Interviewer: The target is a PTS EIIB type-2 domain-containing protein from Bacillota.

Target sequence: MAQKRILCACGTGIATSTVVANKVRQLCKDNGIDATVDTCKVTEAAQRAVAIKADLIVGSTQVPGDTKGIPIVIGMAFLSGLKLPETKEKILEILKK

Starting nanobody: QVQLVESGGGLVQAGGSLRLSCVVSGSYAAEYLYGWYRQAPGKQRELVAAILFAGVTDYVDSVKGRFTISKDNAKKTVYLQMNSLKPEDTADYFCNLKQYGEEIKEVWGQGTQVTVSS

The predicted pose of the binder on its target:
Amino acid sequence: MAQKRILCACGTGIATSTVVANKVRQLCKDNGIDATVDTCKVTEAAQRAVAIKADLIVGSTQVPGDTKGIPIVIGMAFLSGLKLPETKEKILEILKK
Amino acid sequence: QVQLVESGGGLVQAGGSLRLSCVVSGSYAAEYLYGWYRQAPGKQRELVAAILFAGVTDYVDSVKGRFTISKDNAKKTVYLQMNSLKPEDTADYFCNLKQYGEEIKEVWGQGTQVTVSS
């Protein structure tokens, strides 16, 4: 599998975005997925994701702007624990294409 | 020092509504994850609803469409609007905040009892 590019964009917070990004990195490592995981602000996410040709955005419920069909998964599960197995499975399904 | 003070619990008939309030004192809340948890007798405490500073919310499936978490930053207050209450919602309800950083700092309130009678 080619290296995957993941963009985490969880609102205004550096600390919460970093926690989500670290958990996504661990998920990828645990499943043998070679990925880079970056963070940015939600307001920058669509432009940044398109520019880097991201394979996935992990973020808030809505990312403003045109993401050009890049899949978006809600990262709240990594902070709350609610629906975490479902969220992980969805991410893995997207990345294993 | 951060304190969480819950209010708004009580006895209500099935189908009724309650609004829980959690007043936060002391700390700046920029990156906190606020949550409402509940604990029924003999059960483990479970997360019911969570809200981030940016207003992103999540709910356990059993309360979706019935409960709404919200916050008022000016009043430093987190709310849980509980509609269409069922006897299985009977529990102690606790406000929680988590501050993510180099270490996770967590604060709990004392709880407020909600009793839903049939």

Designer: Nothing here is measured: all structures and effects on binding are a model's predictions.

Interviewer: Numbering sequentially along each chain, does the nanobody's Y59->Q/Y100->F/G101->R variant hold the target as well as the start?

Designer: Yes, about as well, by prediction. Position 59 is in CDR2 and the other two are in CDR3. Neither version settles into a reliable pose, so there are no contacts to compare, and the starting design remains the current lead.

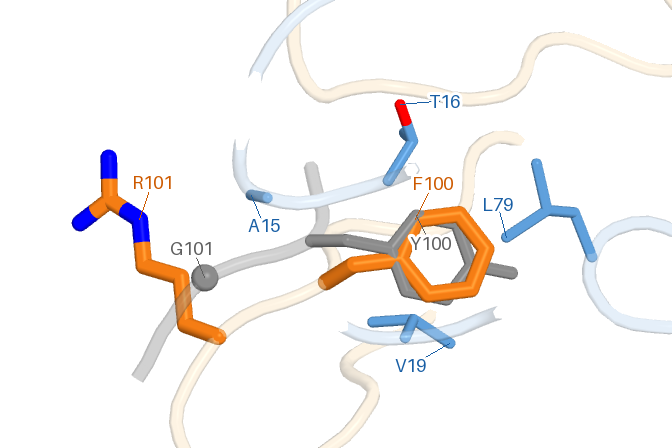
Y100->F/G101->R near target A15, T16, V19 and L79, with old side chains gray, new ones orange and target residues blue. In every panel, a dashed line is a polar contact in that particular model; the text follows the consensus of the predictions, so the two can differ.

Interviewer: Suppose we introduce K98->R. What happens to binding?

Designer: Predicted binding increases, and this becomes the current lead. A defined pose emerges, with R98 in CDR3 hydrogen-bonding to the backbone of the target's helical L79. Arginine keeps lysine's charge but offers more hydrogen-bond donors, which may help it engage that backbone.

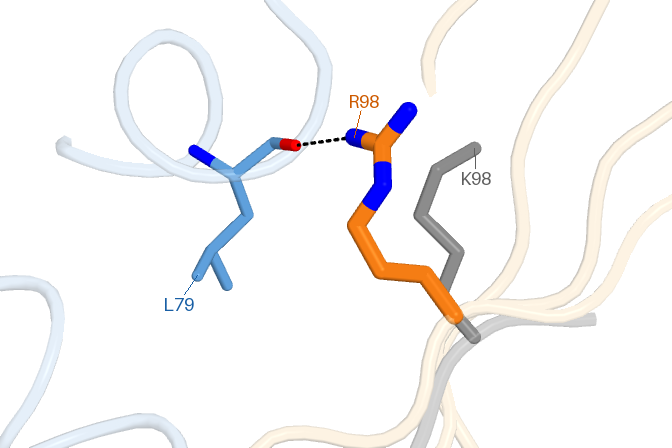
K98->R beside target L79.

Interviewer: Would A54->D/V56->A/Y100->F help or hurt?

Designer: Help, the model says, so all three carry forward. In CDR2, D54 rests against the target's G11 and T12, which alanine only grazed, while A56 loosens valine's contact with target S60 and M76. F100 loses tyrosine's contact with target T16 and its hydrogen bond to the L79 backbone, but stays against V19 and L79, a greasy patch that plausibly suits phenylalanine. The binder's L33 also gains contact with target S80. No single replacement can take the credit.

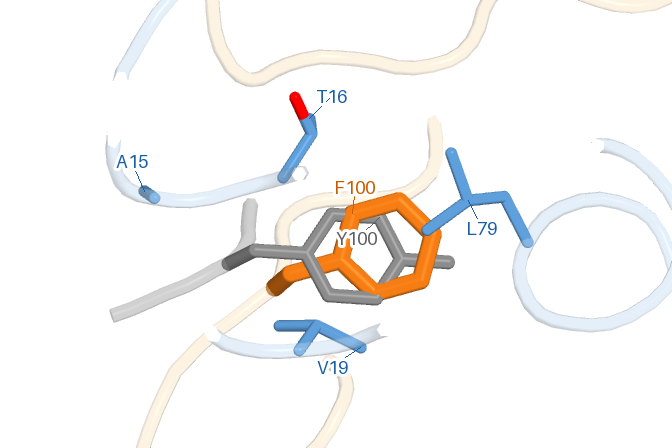
Y100->F with target A15, T16, V19 and L79.

Interviewer: Does D54->F/Y59->W/R98->Y hold on as well as the current lead?

Designer: No, it is predicted to hold far less well, with no dependable pose. It removes the arginine that bonds to target L79, enlarges position 59 near L82 and K83, and puts a ring where aspartate meets G11 and T12. Crowding is possible, but the three effects can't be separated.

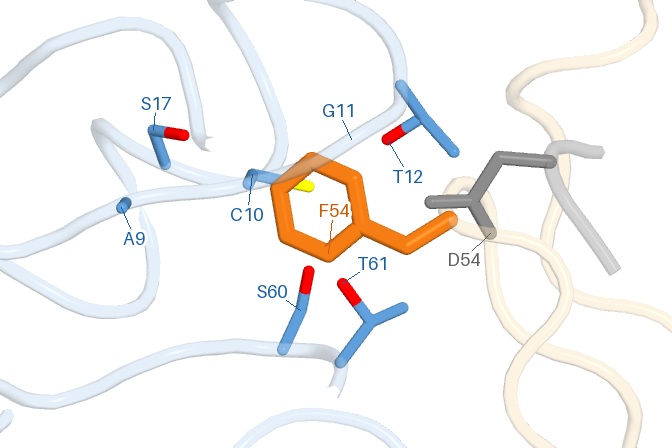
D54->F overlaid on the earlier pose, near target G11, T12, S60 and T61.

Interviewer: What happens with E31->T/L33->F/Y59->L?

Designer: Modelled binding drops sharply, and the pose is no longer clear. In the current lead's CDR1, E31 lies against target A15 and L33 against S80. Threonine shortens the first and removes its charge, while phenylalanine may fit poorly at the second. Y59 had only a light contact to lose.

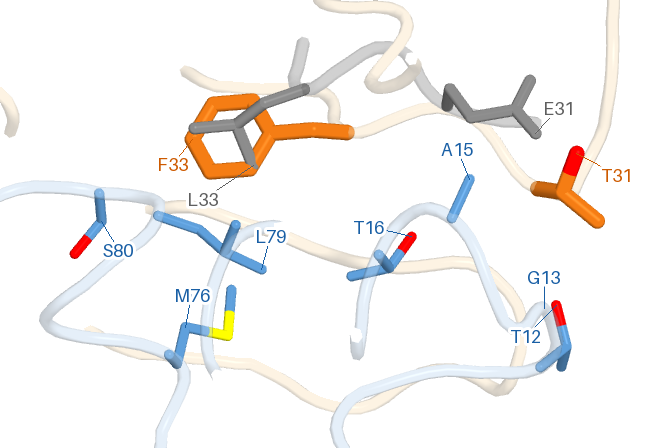
E31->T/L33->F near target A15, T16, L79 and S80.

Interviewer: Would E31->Q/Y59->V help or hurt?

Designer: Hurt, according to the prediction. Q31 gives up glutamate's contact with target A15 and only brushes T16. V59 gains a hydrogen bond from its backbone to target K83, yet the variant is still worse. Glutamine is nearly glutamate's shape, so the missing charge may matter, though valine could also be responsible.

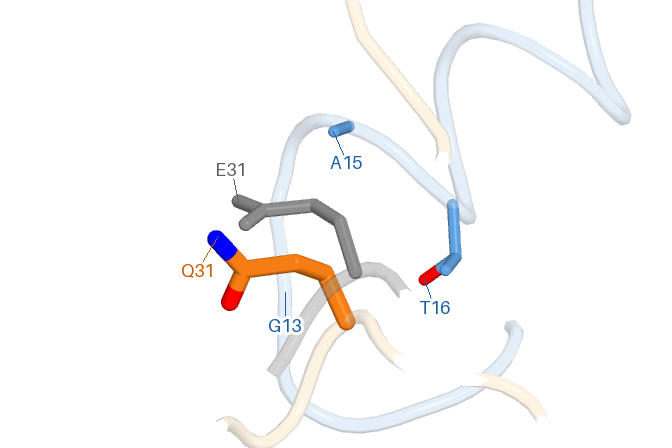
E31->Q with target G13, A15 and T16.

Interviewer: Does L33->N/D58->Y keep its grip?

Designer: No, its computed grip is much weaker, and it finds no convincing pose. L33 sat against target S80, and D58 in CDR2 against M76 and L82. One site turns polar and the other becomes bulky and uncharged, so either could disturb the fit along this largely hydrophobic stretch.

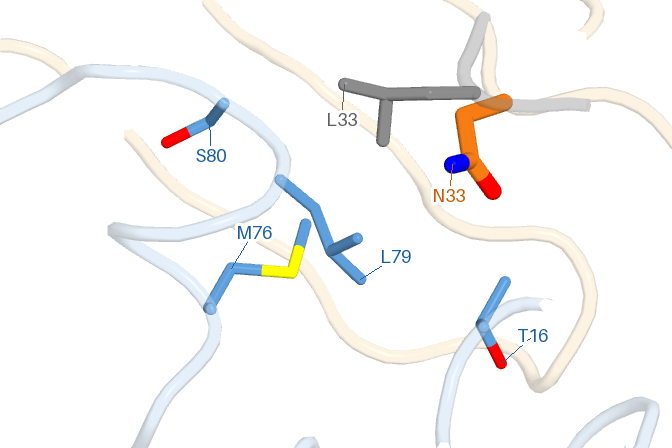
L33->N overlaid on the earlier pose, near target T16, M76, L79 and S80.

Interviewer: And if we introduce E31->W/L33->Y?

Designer: Expected binding falls steeply, leaving no trustworthy pose. Two large rings replace the side chains touching target A15 and S80. Perhaps CDR1 lacks room for them, or perhaps it needs the particular chemistry of glutamate and leucine.

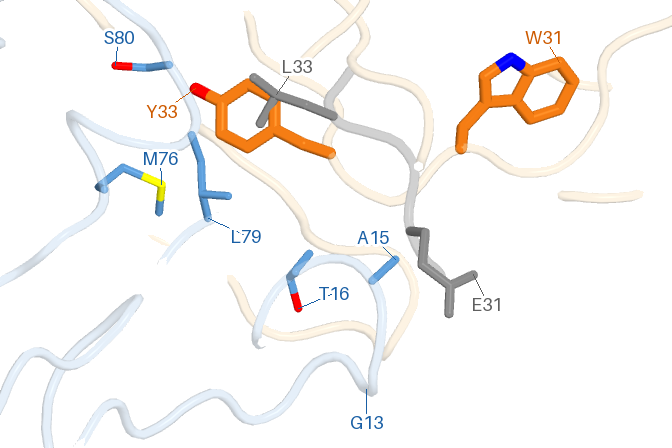
E31->W/L33->Y near target A15, T16, L79 and S80.

Interviewer: Would E31->D/D54->A/R98->K help or hurt?

Designer: Neither, really, in the model, so the current lead stays. D31 keeps the negative charge and the contact with target A15, and adds G13. A54 only skims G11, T12 and T61, and K98 has no lasting contact. Arginine's bond to L79 is evidently dispensable in this combination, possibly because D31 compensates.

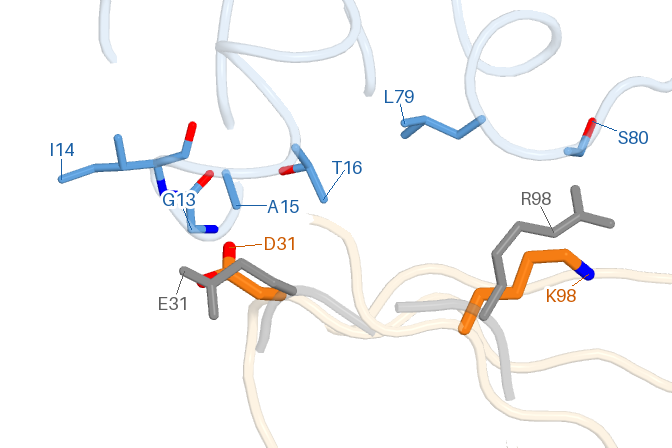
E31->D/R98->K with target G13, A15, L79 and S80.

Interviewer: Does A30->H/F100->I hold on as well?

Designer: No, less well, by prediction. H30 in CDR1 grazes target G13 just as alanine does. I100 keeps V19 but loses L79, and although the binder's D58 gains contact with S80, L33 loses it and R98 loses its hydrogen bond. I suspect isoleucine cannot span the patch as a ring does, but histidine isn't cleared.

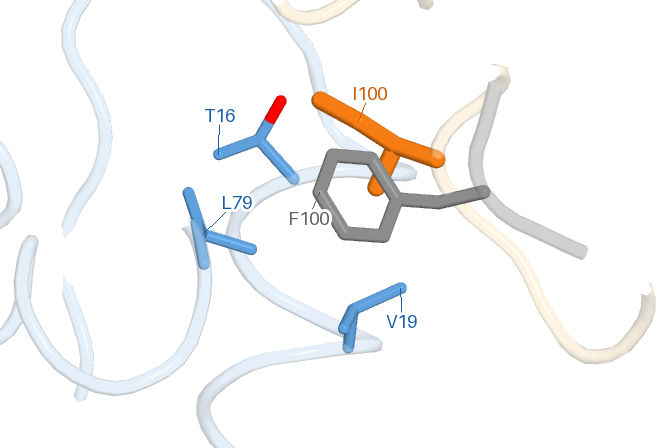
F100->I with target T16, V19 and L79.

Interviewer: What does Y59->M do to binding?

Designer: Predicted binding stays put, and the replacement isn't kept. Tyrosine lightly touches the target's loop residues L82 and K83, and methionine brushes only L82. This looks like a peripheral position whose ring contributes little.

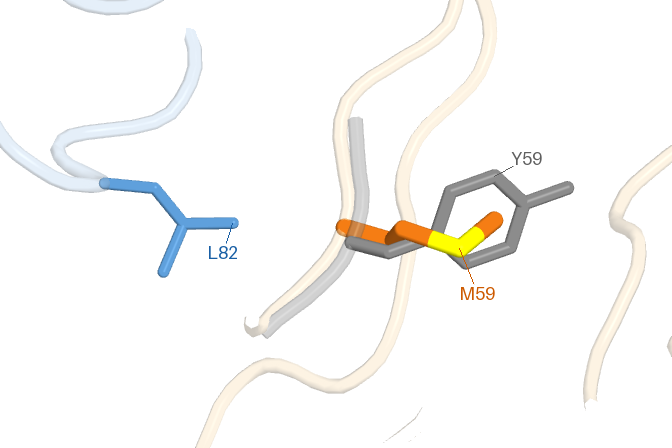
Y59->M beside target L82.

Interviewer: Would A50->G/R98->E help or hurt?

Designer: Hurt badly, the model suggests, with no well-defined pose. Glutamate reverses the charge at 98 and cannot donate arginine's hydrogen bond to the target's L79 backbone. Glycine removes a methyl group that grazed M76 and S80, and may loosen CDR2. Since lysine was tolerated in one combination, charge could matter more than that bond.

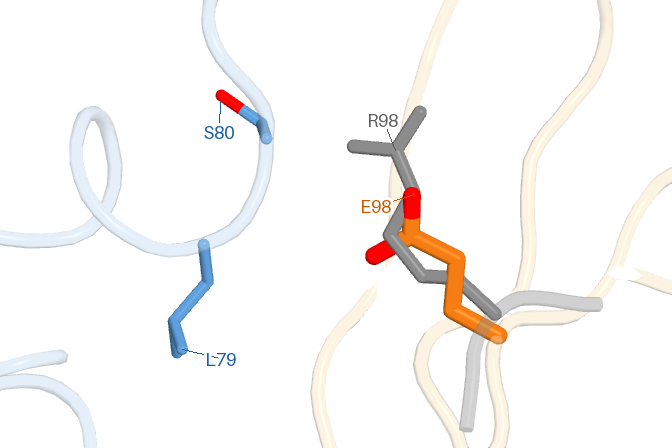
R98->E overlaid on the earlier pose, near target L79 and S80.

Interviewer: Does D58->R/Y59->L hold on as well as before?

Designer: No, modelled binding is far weaker and the pose is uncertain. D58 lay against target M76 and L82. Arginine is longer and brings positive charge near target K83, so crowding or repulsion could be involved. Leucine at 59 has now appeared in two very poor variants, however, and may contribute.

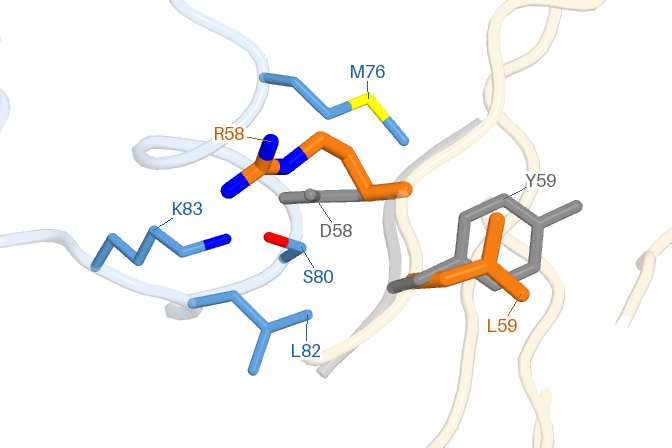
D58->R/Y59->L overlaid on the earlier pose, near target M76, S80, L82 and K83.

Interviewer: Suppose we introduce E31->L/D54->E/T57->L.

Designer: Computed binding decreases greatly, with no credible pose. Position 31 loses its acid beside target A15, position 54 lengthens against G11 and T12, and leucine replaces a CDR2 threonine that just reached M76. The result fits a preference for an acid at 31 without isolating it.

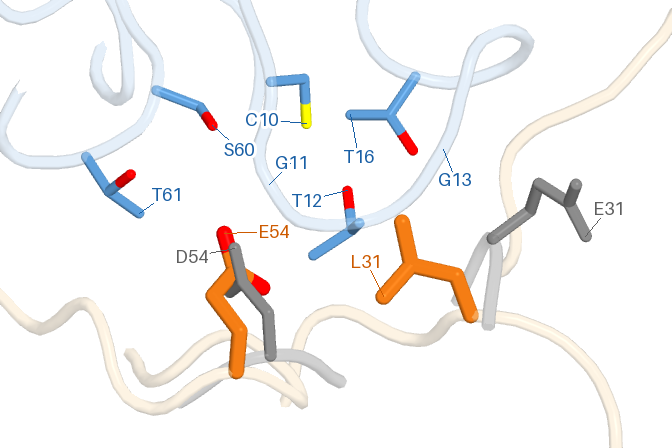
E31->L/D54->E near target G11, T12, G13 and T16.

Interviewer: Would E31->D/L52->W/D54->F help or hurt?

Designer: Hurt considerably, by prediction, and no firm pose remains. D31 was tolerated in another combination, so suspicion falls on the CDR2 rings. L52 nestles against target T12, M76 and L79, where tryptophan may be too large, and phenylalanine again replaces the aspartate beside G11 and T12.

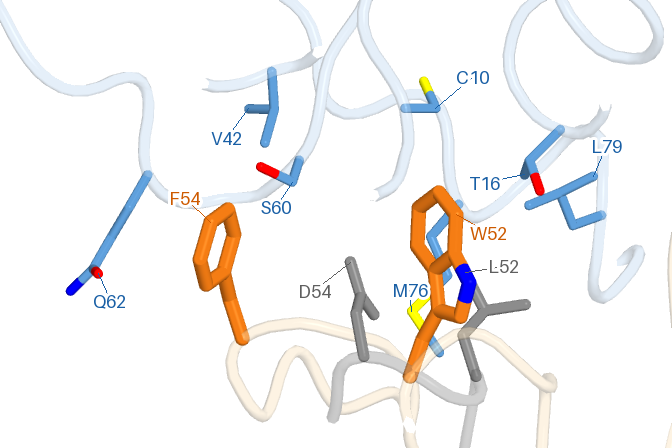
L52->W/D54->F near target C10, T16, M76 and L79.

Interviewer: Does D54->Y/F100->L still hold the target as well?

Designer: No, it is expected to hold much less well, and its placement is unresolved. Leucine removes the ring lying on target V19 and L79, while tyrosine adds one by G11 and T12. Both moves echo earlier weak variants, so either could be the cause.

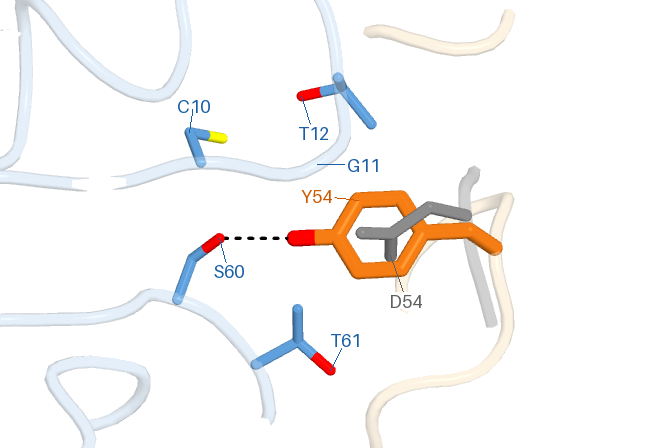
D54->Y overlaid on the earlier pose, near target G11, T12, S60 and T61.

Interviewer: What happens with L52->M/D58->Q?

Designer: Binding stays about level in the model, so the current lead stands. M52 keeps target M76 and L79, but both it and the binder's D54 lose T12. Q58 keeps M76 and L82 and adds hydrogen bonds to S80 and the L82 backbone. Gains may offset losses, and position 58 apparently can do without a negative charge.

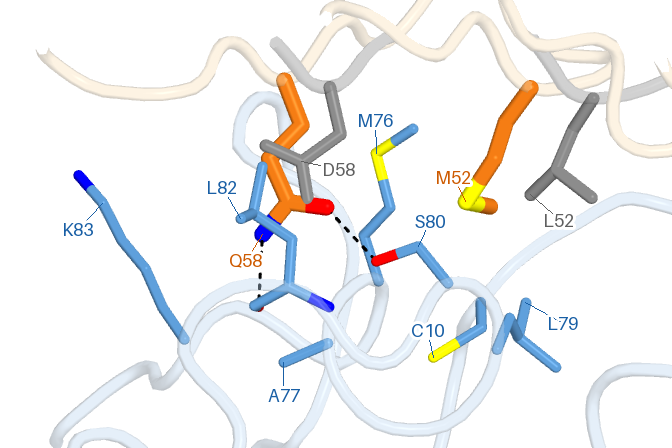
L52->M/D58->Q with target M76, L79, S80 and L82.

Interviewer: Would Y34->F/A56->S help or hurt?

Designer: Help greatly, by prediction, and both are kept. Their own contacts don't explain it: position 34 in CDR1 has no persistent target contact either way, and S56 brushes only M76, where alanine also brushed S60 and T61. Elsewhere, the binder's E31 gains hydrogen bonds to target T16 and the I14 backbone, and F53 settles on G13. Meanwhile L52 leaves M76, and D54 leaves G11 and T12. The loops may be shifting, but I can't say which replacement drives that.

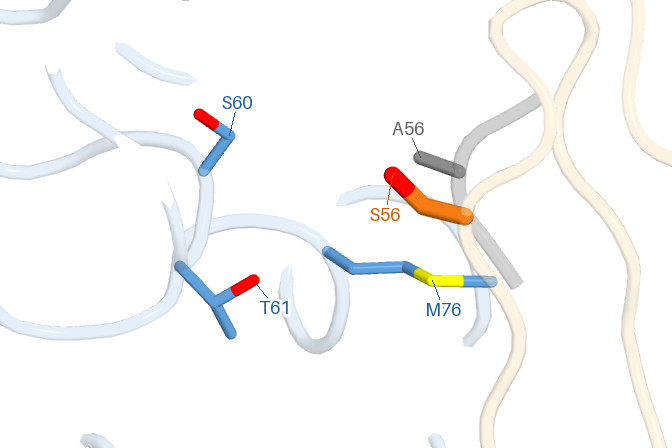
A56->S with target S60, T61 and M76.

Interviewer: Which design is best overall?

Designer: That one, which differs from the start by Y34->F/A54->D/V56->S/K98->R/Y100->F. Its predicted binding is far better, though the modelled interface is only moderately certain.

Final sequence: QVQLVESGGGLVQAGGSLRLSCVVSGSYAAEYLFGWYRQAPGKQRELVAAILFDGSTDYVDSVKGRFTISKDNAKKTVYLQMNSLKPEDTADYFCNLRQFGEEIKEVWGQGTQVTVSS

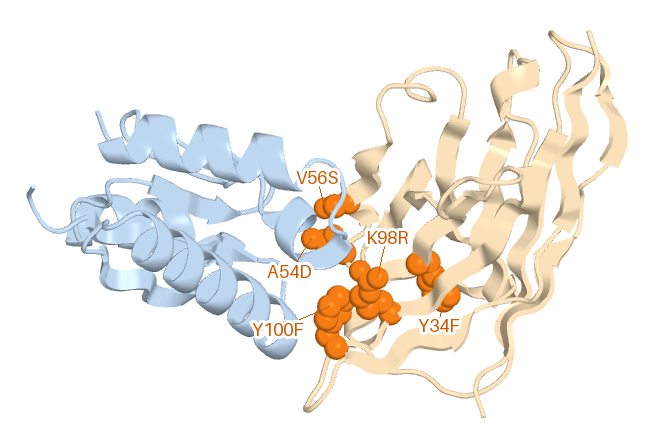
The final complex, with the target pale blue, the binder pale orange and side chains that differ from the start as orange spheres.

Interviewer: So what does this target want from a binder?

Designer: The predictions favor an acid at binder position 31. Glutamate there hydrogen-bonds to T16 and the backbone of target I14, A15 and T16, probably capping the start of a helix, with F53 close by on G13 and T16.

Around target L79 and S80, they favor moderately sized hydrophobic residues at 33, 47 and 52, a ring at 100, and a positive residue at 98, preferably arginine. Further along, the binder's D58 and framework V60 lie against target L82, while D58 and D61 form salt bridges with K83, although glutamine at 58 was tolerated. F34 and S56 are favored as a pair, apparently indirectly.

They argue against rings at 33, 52 and 54, a neutral residue at 31, an acid at 98, a bulky or positive residue at 58, and losing the ring at 100. Each of those warnings comes from combined replacements, so none is established on its own.